The target is an EthD domain-containing protein from the fungal family Herpotrichiellaceae, and the sequence here may be just one domain of it. The site is a mostly helical surface with adjoining loops and a short piece of strand.

Target sequence: MAPVRIYALITKSGELSDEEFHRYWSQEHPKVWLNIEAVKLHITFYSQFHVDKQAQTGLSPLGVPLGQFDGVAIMEADSLETFLEVYQGKDFLKVVLPDEQKFIDHDKSFVMFGHQEDKKVGGEVLVNI

The starting design is a 63-residue minibinder: SLKEKLENGEELTDDDKEQLVAKKEWYIRFVDMYKRKNGKPPPKETLDFLKKSALLYYYDKYQ

In silico complex, binder last:
Amino acid sequence: MAPVRIYALITKSGELSDEEFHRYWSQEHPKVWLNIEAVKLHITFYSQFHVDKQAQTGLSPLGVPLGQFDGVAIMEADSLETFLEVYQGKDFLKVVLPDEQKFIDHDKSFVMFGHQEDKKVGGEVLVNI
Amino acid sequence: SLKEKLENGEELTDDDKEQLVAKKEWYIRFVDMYKRKNGKPPPKETLDFLKKSALLYYYDKYQ
Repeated sequence: MAPVRIYALITKSGELSDEEFHRYWSQEHPKVWLNIEAVKLHITFYSQFHVDKQAQTGLSPLGVPLGQFDGVAIMEADSLETFLEVYQGKDFLKVVLPDEQKFIDHDKSFVMFGHQEDKKVGGEVLVNI
Repeated sequence: SLKEKLENGEELTDDDKEQLVAKKEWYIRFVDMYKRKNGKPPPKETLDFLKKSALLYYYDKYQ
């Protein structure tokens, strides 16, 4: 089966400032998430994209369209089924979900599933031209 | 795996039972969140897939 790439589009909790959200998600949440056995077994890639709203504000007068989310969690798993095993797990329910509720507004956050195709990485072109 | 134990009729450990309960709780939260975001329940095909994924067919057997 082909691996699945997951992009979780995150809206911060309305109870946090931008600074508090980015600090907690960057420095504290990975300690919780990456210590879960199901994550160690099934999540083959985990990266965080932190939206820089100050930089985006500087681009708005130029007509650059701006996104609405505060961050993107980027993940990969061997299949959709193995990815769901993580979220259906007792450790996710008991440990991860309460931690996410500290900084994520789940009602305004969304998930996309797909396949990643890298075309150039650093100086290396990964397709025939 | 938990699925294989259920298919074979094997006895479940306490840990296995906790995992089965967690899968049901996940399903309930997913459906509830979907309704809040979309104003309607998930399509039948989606519900059927998620029930199979979460092993809910077996849950009533172990209540």

The site runs from target L80 to L97 and from H106 to F110, and the binder faces it mainly with its second helix, helped by its third. Every structure and every effect on binding described here comes from computation, not experiment. Each trial alters the running best and is compared with it.

## Position 49

Would the binder bind better or worse after F49->Y? Better, by prediction, and the swap is carried forward. On the third helix, F49 rests against target L80 and L84. Tyrosine keeps the aromatic ring and adds a hydroxyl, but in this model it meets only L80, so the contacts do not explain the gain.

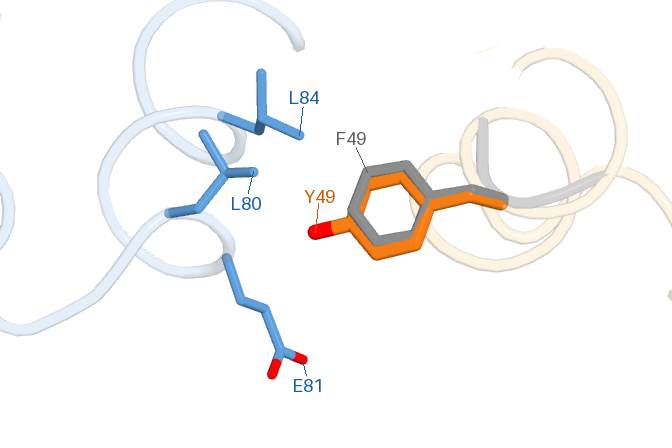
F49->Y beside target L80, E81 and L84, with the old side chain gray, the new one orange and target residues blue. Throughout, dashed lines are the polar contacts of just the one model drawn; the text follows the consensus of the predictions, so the two can differ.

## Positions 18, 29 and 49

What is the expected outcome of E18->D, R29->A and Y49->Q? Probably much weaker binding, with no reliable placement of the binder. In the running best, E18 forms a salt bridge with target K94, R29 lies against L97 and Y49 against L80. Aspartate has less reach, alanine removes most of a side chain and glutamine gives up the ring. Any of these could matter.

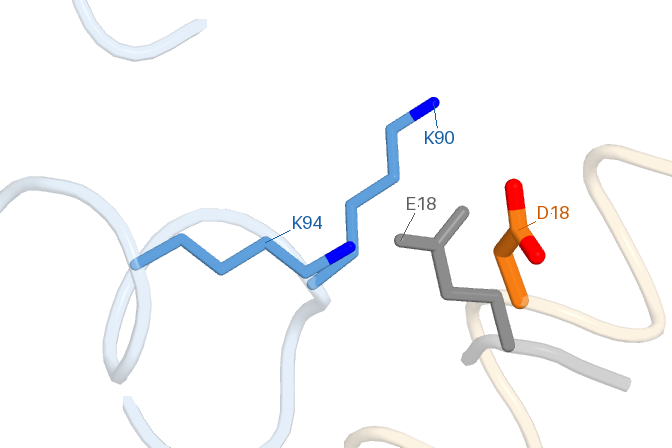
E18->D with target K90 and K94.

## Positions 22, 23 and 26

Are A22->H, K23->Y and W26->Y together favourable or unfavourable for binding? Strongly unfavourable in the prediction, which finds no trustworthy binding arrangement. All lie on the second helix, where A22 sits against target K90, K23 pairs with E85 and hydrogen-bonds to Q88, and W26 covers L84, Y87 and Q88. Crowding at 22, lost charge at 23 and a different ring at 26 are all possible causes.

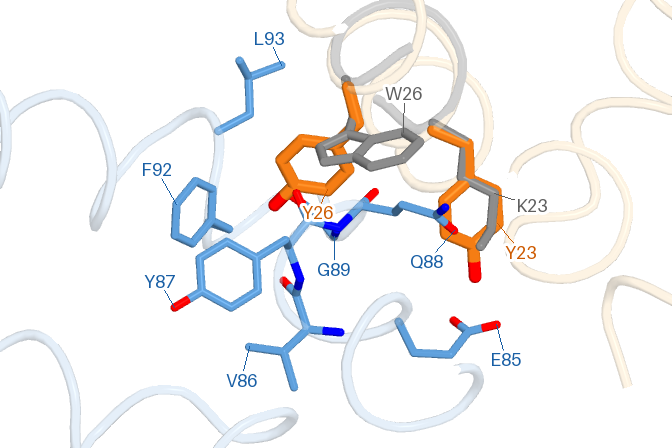
W26->Y and K23->Y laid onto the earlier design's pose, near target E85, Y87, Q88 and F92.

## Position 18

Does the E18->Q variant improve binding? No, it is a predicted regression. E18 lies along target K90 and makes a salt bridge with K94, whereas the similarly sized but neutral glutamine only grazes K90. Contacts gained elsewhere, from binder K23 to the Q88 backbone and from M33 to D107, do not compensate. A negative charge seems to suit this lysine-rich spot.

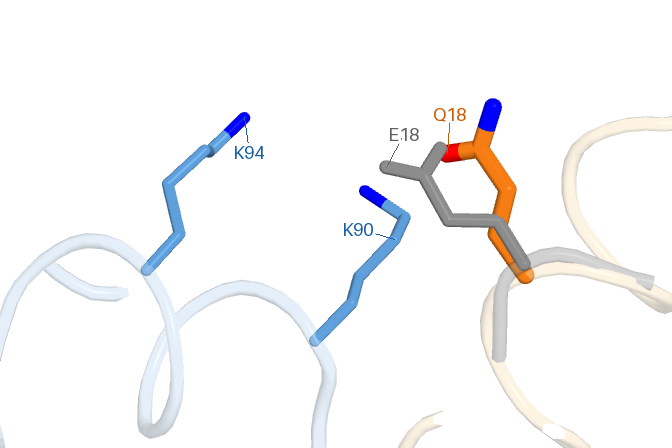
E18->Q with target K90 and K94.

## Position 36

Would binding be better or worse after R36->Q? Worse, according to the model. R36, toward the far end of the second helix, forms a salt bridge with D107 in a target loop. Glutamine still reaches D107, but with a neutral hydrogen bond, which suggests that the charge pairing itself is worth having.

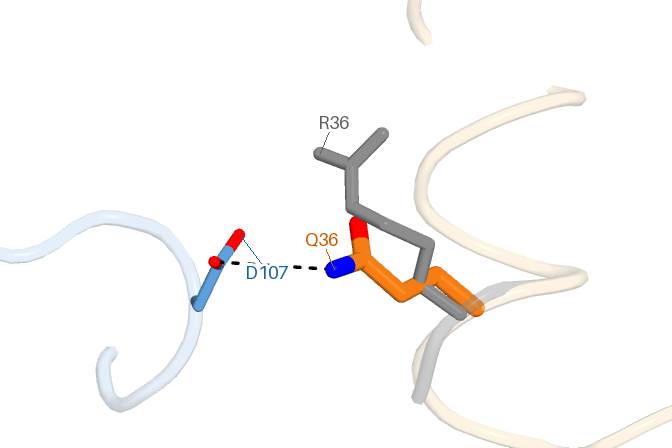
R36->Q with target D107.

## Positions 19, 26 and 53

What should be expected from Q19->N, W26->F and S53->T? Probably improved binding, and all three join the running best. Q19 hydrogen-bonds to the backbone of target Q88 and K90 and touches G89, while the shorter asparagine keeps the K90 bond and nestles against that residue. Phenylalanine covers L84, Y87 and Q88 as tryptophan does, and threonine preserves serine's hydrogen bond to Q88.

Binder D15 also gains contact with K90, and A22 with G89 and L93. Smaller side chains at 19 and 26 may let the helix settle closer, though no single swap can be credited.

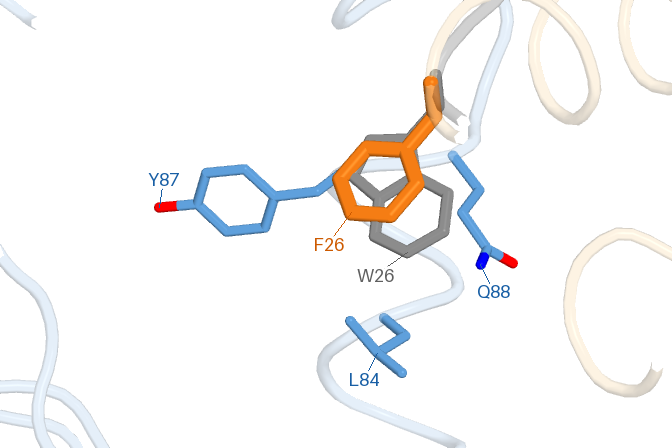
W26->F with target L84, Y87 and Q88.

## Positions 19, 37 and 61

Is the combination of N19->K, K37->R and K61->L favourable or unfavourable? It is predicted to be highly unfavourable. Lysine at 19 loses asparagine's hold on target K90 and merely brushes Q88, perhaps because it brings like charges together. Binder D15 and E18 stop packing against K90, although E18 gains a salt bridge to it, and M33 leaves H106.

Arginine at 37 keeps lysine's bonds to the H106 and S109 backbone and adds one to D107, while position 61 has no lasting target contact either way. The disturbance around K90 is a plausible cause, but it is not isolated.

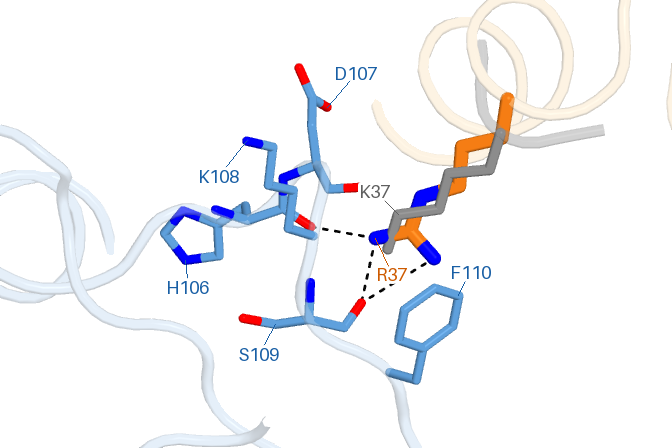
K37->R with target H106, D107, S109 and F110.

## Positions 22, 23 and 37

Do A22->E, K23->E and K37->E add up to an improvement? No, the prediction is a severe regression with no dependable docking. A22 fits against target G89, K90 and L93, and glutamate needs more room. The other swaps reverse charges, at 23 opposite E85 and at 37 beside D107, where lysine also donates hydrogen bonds to the target backbone. Repulsion may compound crowding.

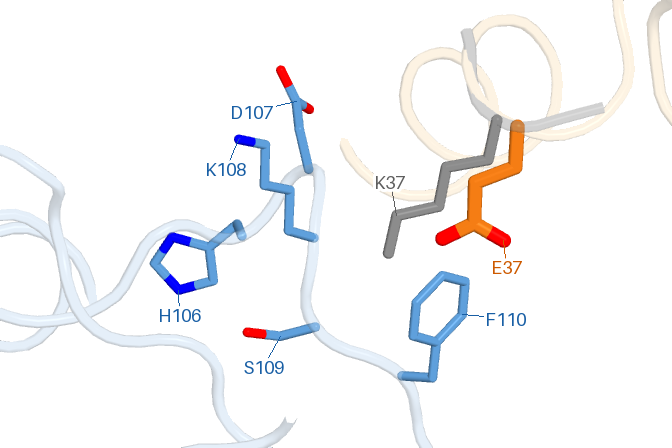
K37->E laid onto the earlier design's pose, beside target H106, D107, S109 and F110.

## Positions 18, 22 and 26

Would the binder do better or worse with E18->Y, A22->T and F26->I? Far worse, it is predicted, and its position becomes uncertain. Tyrosine cannot make E18's salt bridge to target K94, threonine adds a branch next to G89, and isoleucine lacks the flat ring that F26 lays over L84, Y87 and Q88. Their separate effects are unknown.

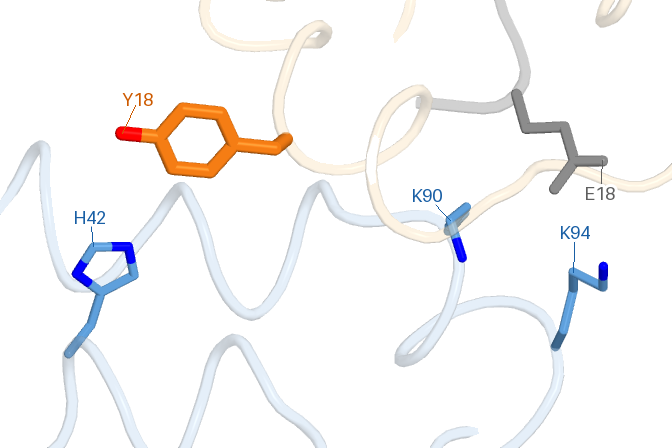
E18->Y laid onto the earlier design's pose, near target H42, K90 and K94.

## Position 22

What is the expected outcome of A22->E alone? Probably greatly diminished binding, as the model cannot settle on a complex. Alanine's methyl group tucks against target G89, K90 and L93. Glutamate might seem a match for nearby K90 and K94, but the likely problem is too little space for a long, charged group. This swap could by itself account for the earlier loss with A22->E, K23->E and K37->E.

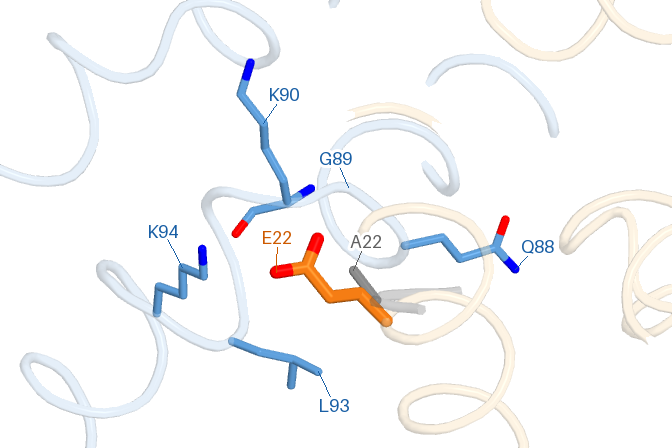
A22->E with target Q88, G89, K90, L93 and K94.

## Positions 26, 36 and 54

Are F26->V, R36->H and A54->Y favourable or unfavourable as a set? Very unfavourable by prediction, leaving no credible bound structure. Valine offers less surface than F26 to target L84, Y87 and Q88, and the mostly neutral histidine is a poor stand-in for R36 opposite D107. Tyrosine also adds bulk on the third helix, where A54 only skims Q88. Each may contribute.

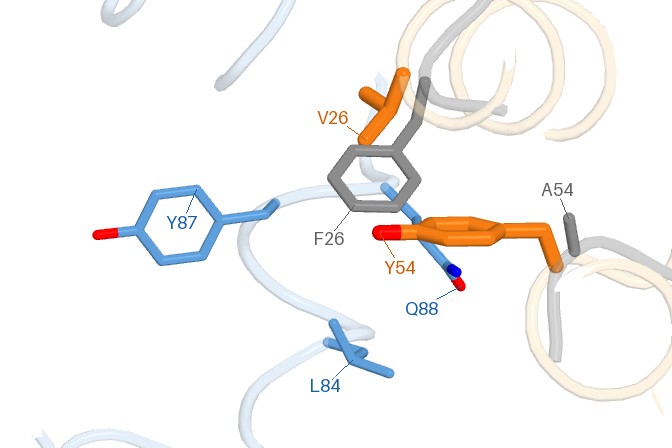
F26->V and A54->Y laid onto the earlier design's pose, with target L84, Y87 and Q88.

## Position 22 again

Does A22->N improve binding? No, it brings a large predicted regression, and the binder has no convincing placement. Asparagine is neutral and shorter than glutamate, so charge alone cannot explain both results. The snug space by target G89, K90 and L93 appears to prefer something small and nonpolar.

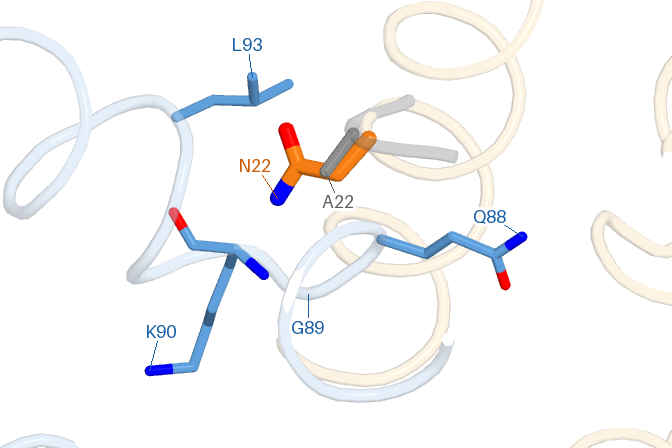
A22->N with target Q88, G89, K90 and L93.

## Positions 22, 25 and 36

Would binding be better or worse after A22->S, E25->Q and R36->N? Much worse in the model, although the binder still docks. Serine keeps alanine's contacts with target G89 and K90 but loses L93, while glutamine at 25 leans on L93 as glutamate does. Asparagine at 36 has no lasting contact in place of the D107 salt bridge. Binder R29 also shifts from L97 to L93, and M33 leaves H106. The lost bridge fits the R36->Q result but may be only part of the cause.

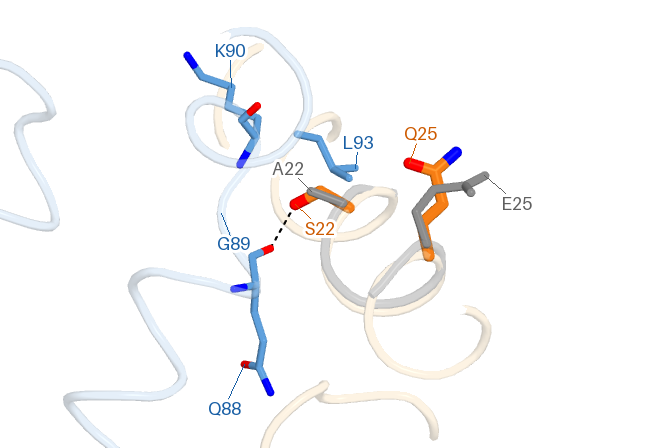
A22->S and E25->Q with target Q88, G89, K90 and L93.

## Positions 18, 29 and 37

What is expected of E18->M, R29->F and K37->Q? Probably a steep fall in binding. Methionine stays against target K90 but gives up the K94 salt bridge. Phenylalanine at 29 spreads over F92 and L93 as well as arginine's partner L97, and glutamine at 37 retains lysine's contacts with H106, D107, S109 and F110.

Binder F26 gains F92 and T53 gains L84, but A22 parts from K90 and L93, and E25 from L93. The added hydrophobic contact apparently fails to offset the lost charges and the shifted helix.

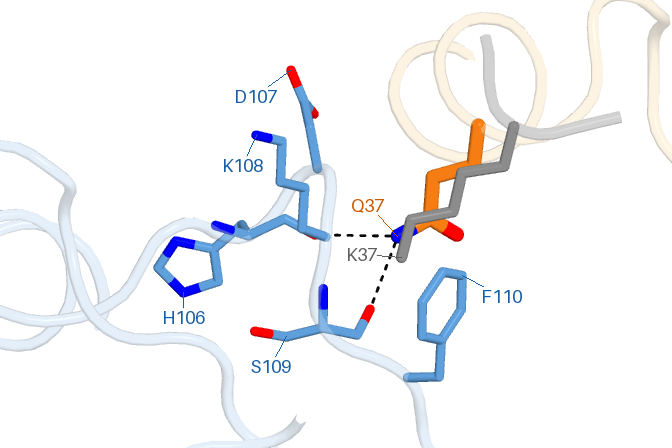
K37->Q with target H106, D107, S109 and F110.

## Positions 18, 23 and 25

Is the set E18->V, K23->W and E25->R favourable or unfavourable? Markedly unfavourable in the computation, with no well-defined complex. It removes the charges that pair binder E18 with target K94 and K23 with E85, and puts a large ring where K23 hydrogen-bonds to Q88. It also reverses the charge at 25, which rests on L93. The loss may well be shared.

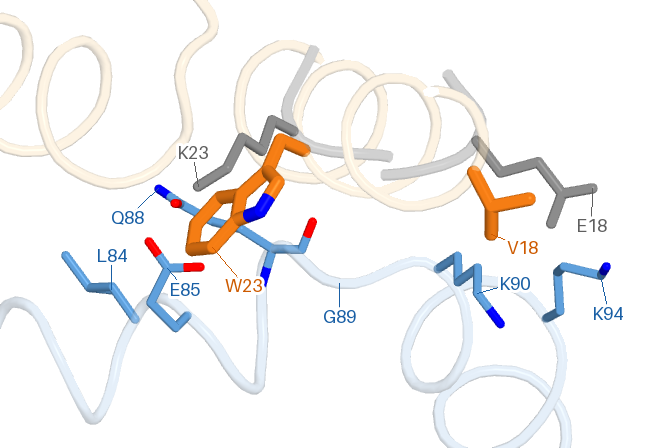
K23->W and E18->V laid onto the earlier design's pose, near target E85, Q88, K90 and K94.

## Positions 26, 49 and 54

Does the variant with F26->R, Y49->R and A54->E bind better? No, it is predicted to bind far worse, and no reliable fit emerges. In the running best, F26 and Y49 together cover target L80, L84 and Y87, and A54 sits lightly beside Q88. Three charged side chains plausibly suit this largely hydrophobic patch poorly.

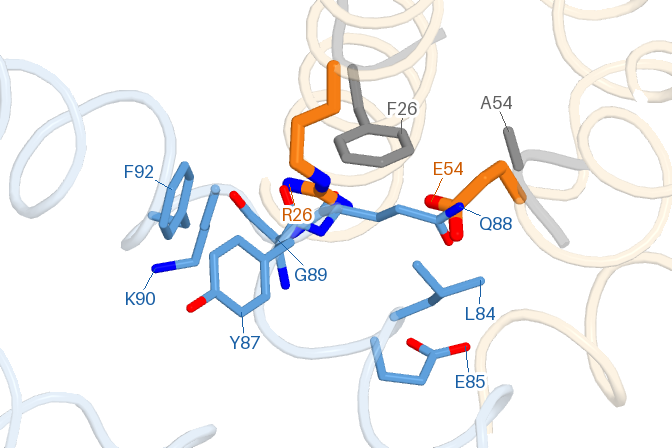
F26->R and A54->E laid onto the earlier design's pose, near target L84, E85, Y87 and Q88.

## Positions 33, 57 and 63

Would the binder bind better or worse after M33->Q, Y57->D and Q63->I? Better, the model predicts, and all three are carried forward. M33 touches target H106 and D107, while the polar glutamine meets only H106. Position 57 on the fourth helix and position 63 at the chain's end make no sustained target contact before or after. The contacts do not account for the gain, and no swap can be singled out.

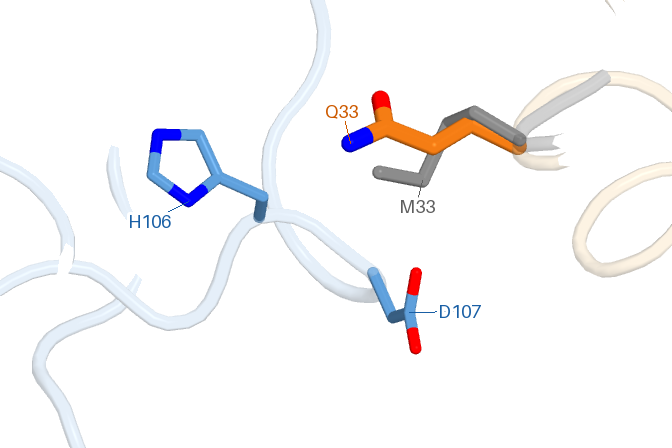
M33->Q with target H106 and D107.

## Positions 3, 18 and 33

What is the expected outcome of K3->I, E18->K and Q33->R? Probably far weaker binding, with the binder's placement in doubt. K3, on the first helix, has only glancing contact with target E81. Lysine at 18 turns an attraction to K94 into likely repulsion, and arginine brings length and charge to where Q33 meets H106. The reversal at 18 is a reasonable suspect given E18->Q, but it is not tested alone.

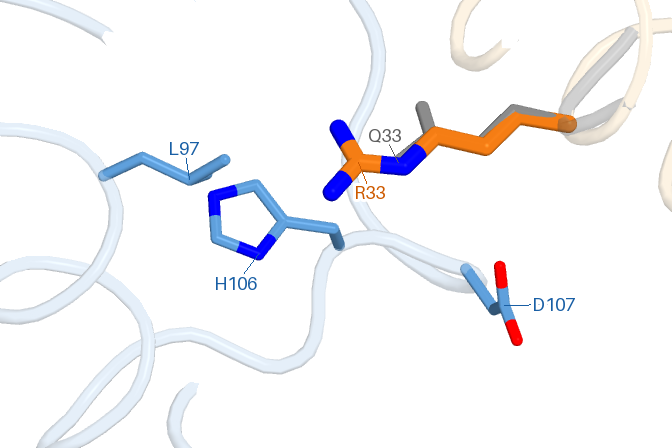
Q33->R laid onto the earlier design's pose, with target L97, H106 and D107.

## Positions 15, 26 and 54

Are D15->E, F26->I and A54->V favourable or unfavourable together? Strongly unfavourable as modelled, again without a trustworthy complex. Glutamate lengthens the acid lying against target K90, isoleucine replaces the ring on Y87 and Q88, and valine adds bulk near Q88. F26->I also appears in an earlier trial with a large predicted loss, but always alongside other swaps.

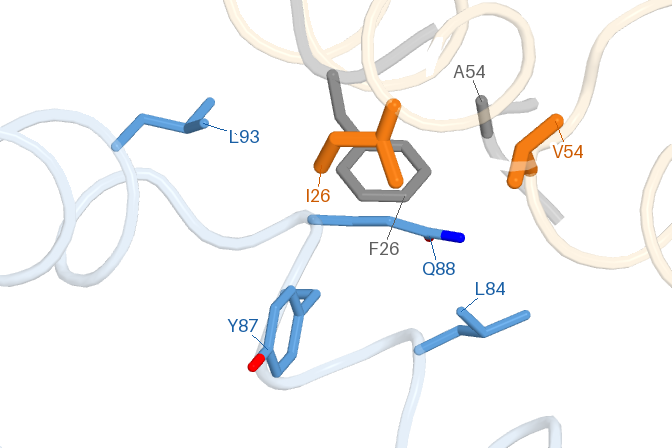
F26->I and A54->V with target L84, Y87, Q88 and L93.

## The overall best

The best design carries F49->Y, Q19->N, W26->F, S53->T, M33->Q, Y57->D and Q63->I. It is predicted to bind far better than the start, with a confidently modelled interface.

Its sequence: SLKEKLENGEELTDDDKENLVAKKEFYIRFVDQYKRKNGKPPPKETLDYLKKTALLDYYDKYI

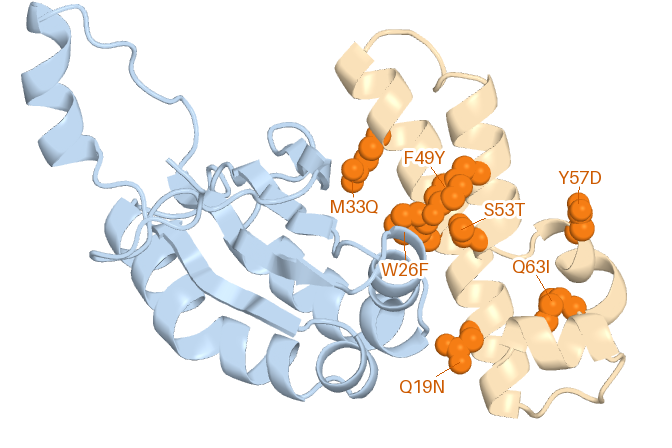
The whole final complex, with the target pale blue, the binder pale orange and side chains that differ from the start as orange spheres.

## What this target wants

The predictions favor a helix lying close along the target, with alanine at binder position 22 against G89, K90 and L93. They also favor an acid at 18 for target K94 and a positive charge at 36 for D107. These preferences have the firmest support, from single swaps.

Single-swap evidence also favors tyrosine over phenylalanine at 49, beside target L80 and L84. The rest is suggested by grouped swaps. The best models keep phenylalanine at 26 over Y87 and Q88, aspartate at 15 and asparagine at 19 by K90, and lysine at 23 for E85 and Q88. Threonine at 53 hydrogen-bonds to Q88, and lysine at 37 to the backbone of H106 and S109. Binder E25, R29 and Q33 rest against L93, L97 and H106 respectively.

The predictions argue against larger or polar residues at 22 and against neutralizing 18 or 36. More tentatively, they disfavor reversing interface charges, losing the rings at 26 and 49, and adding bulk at 54.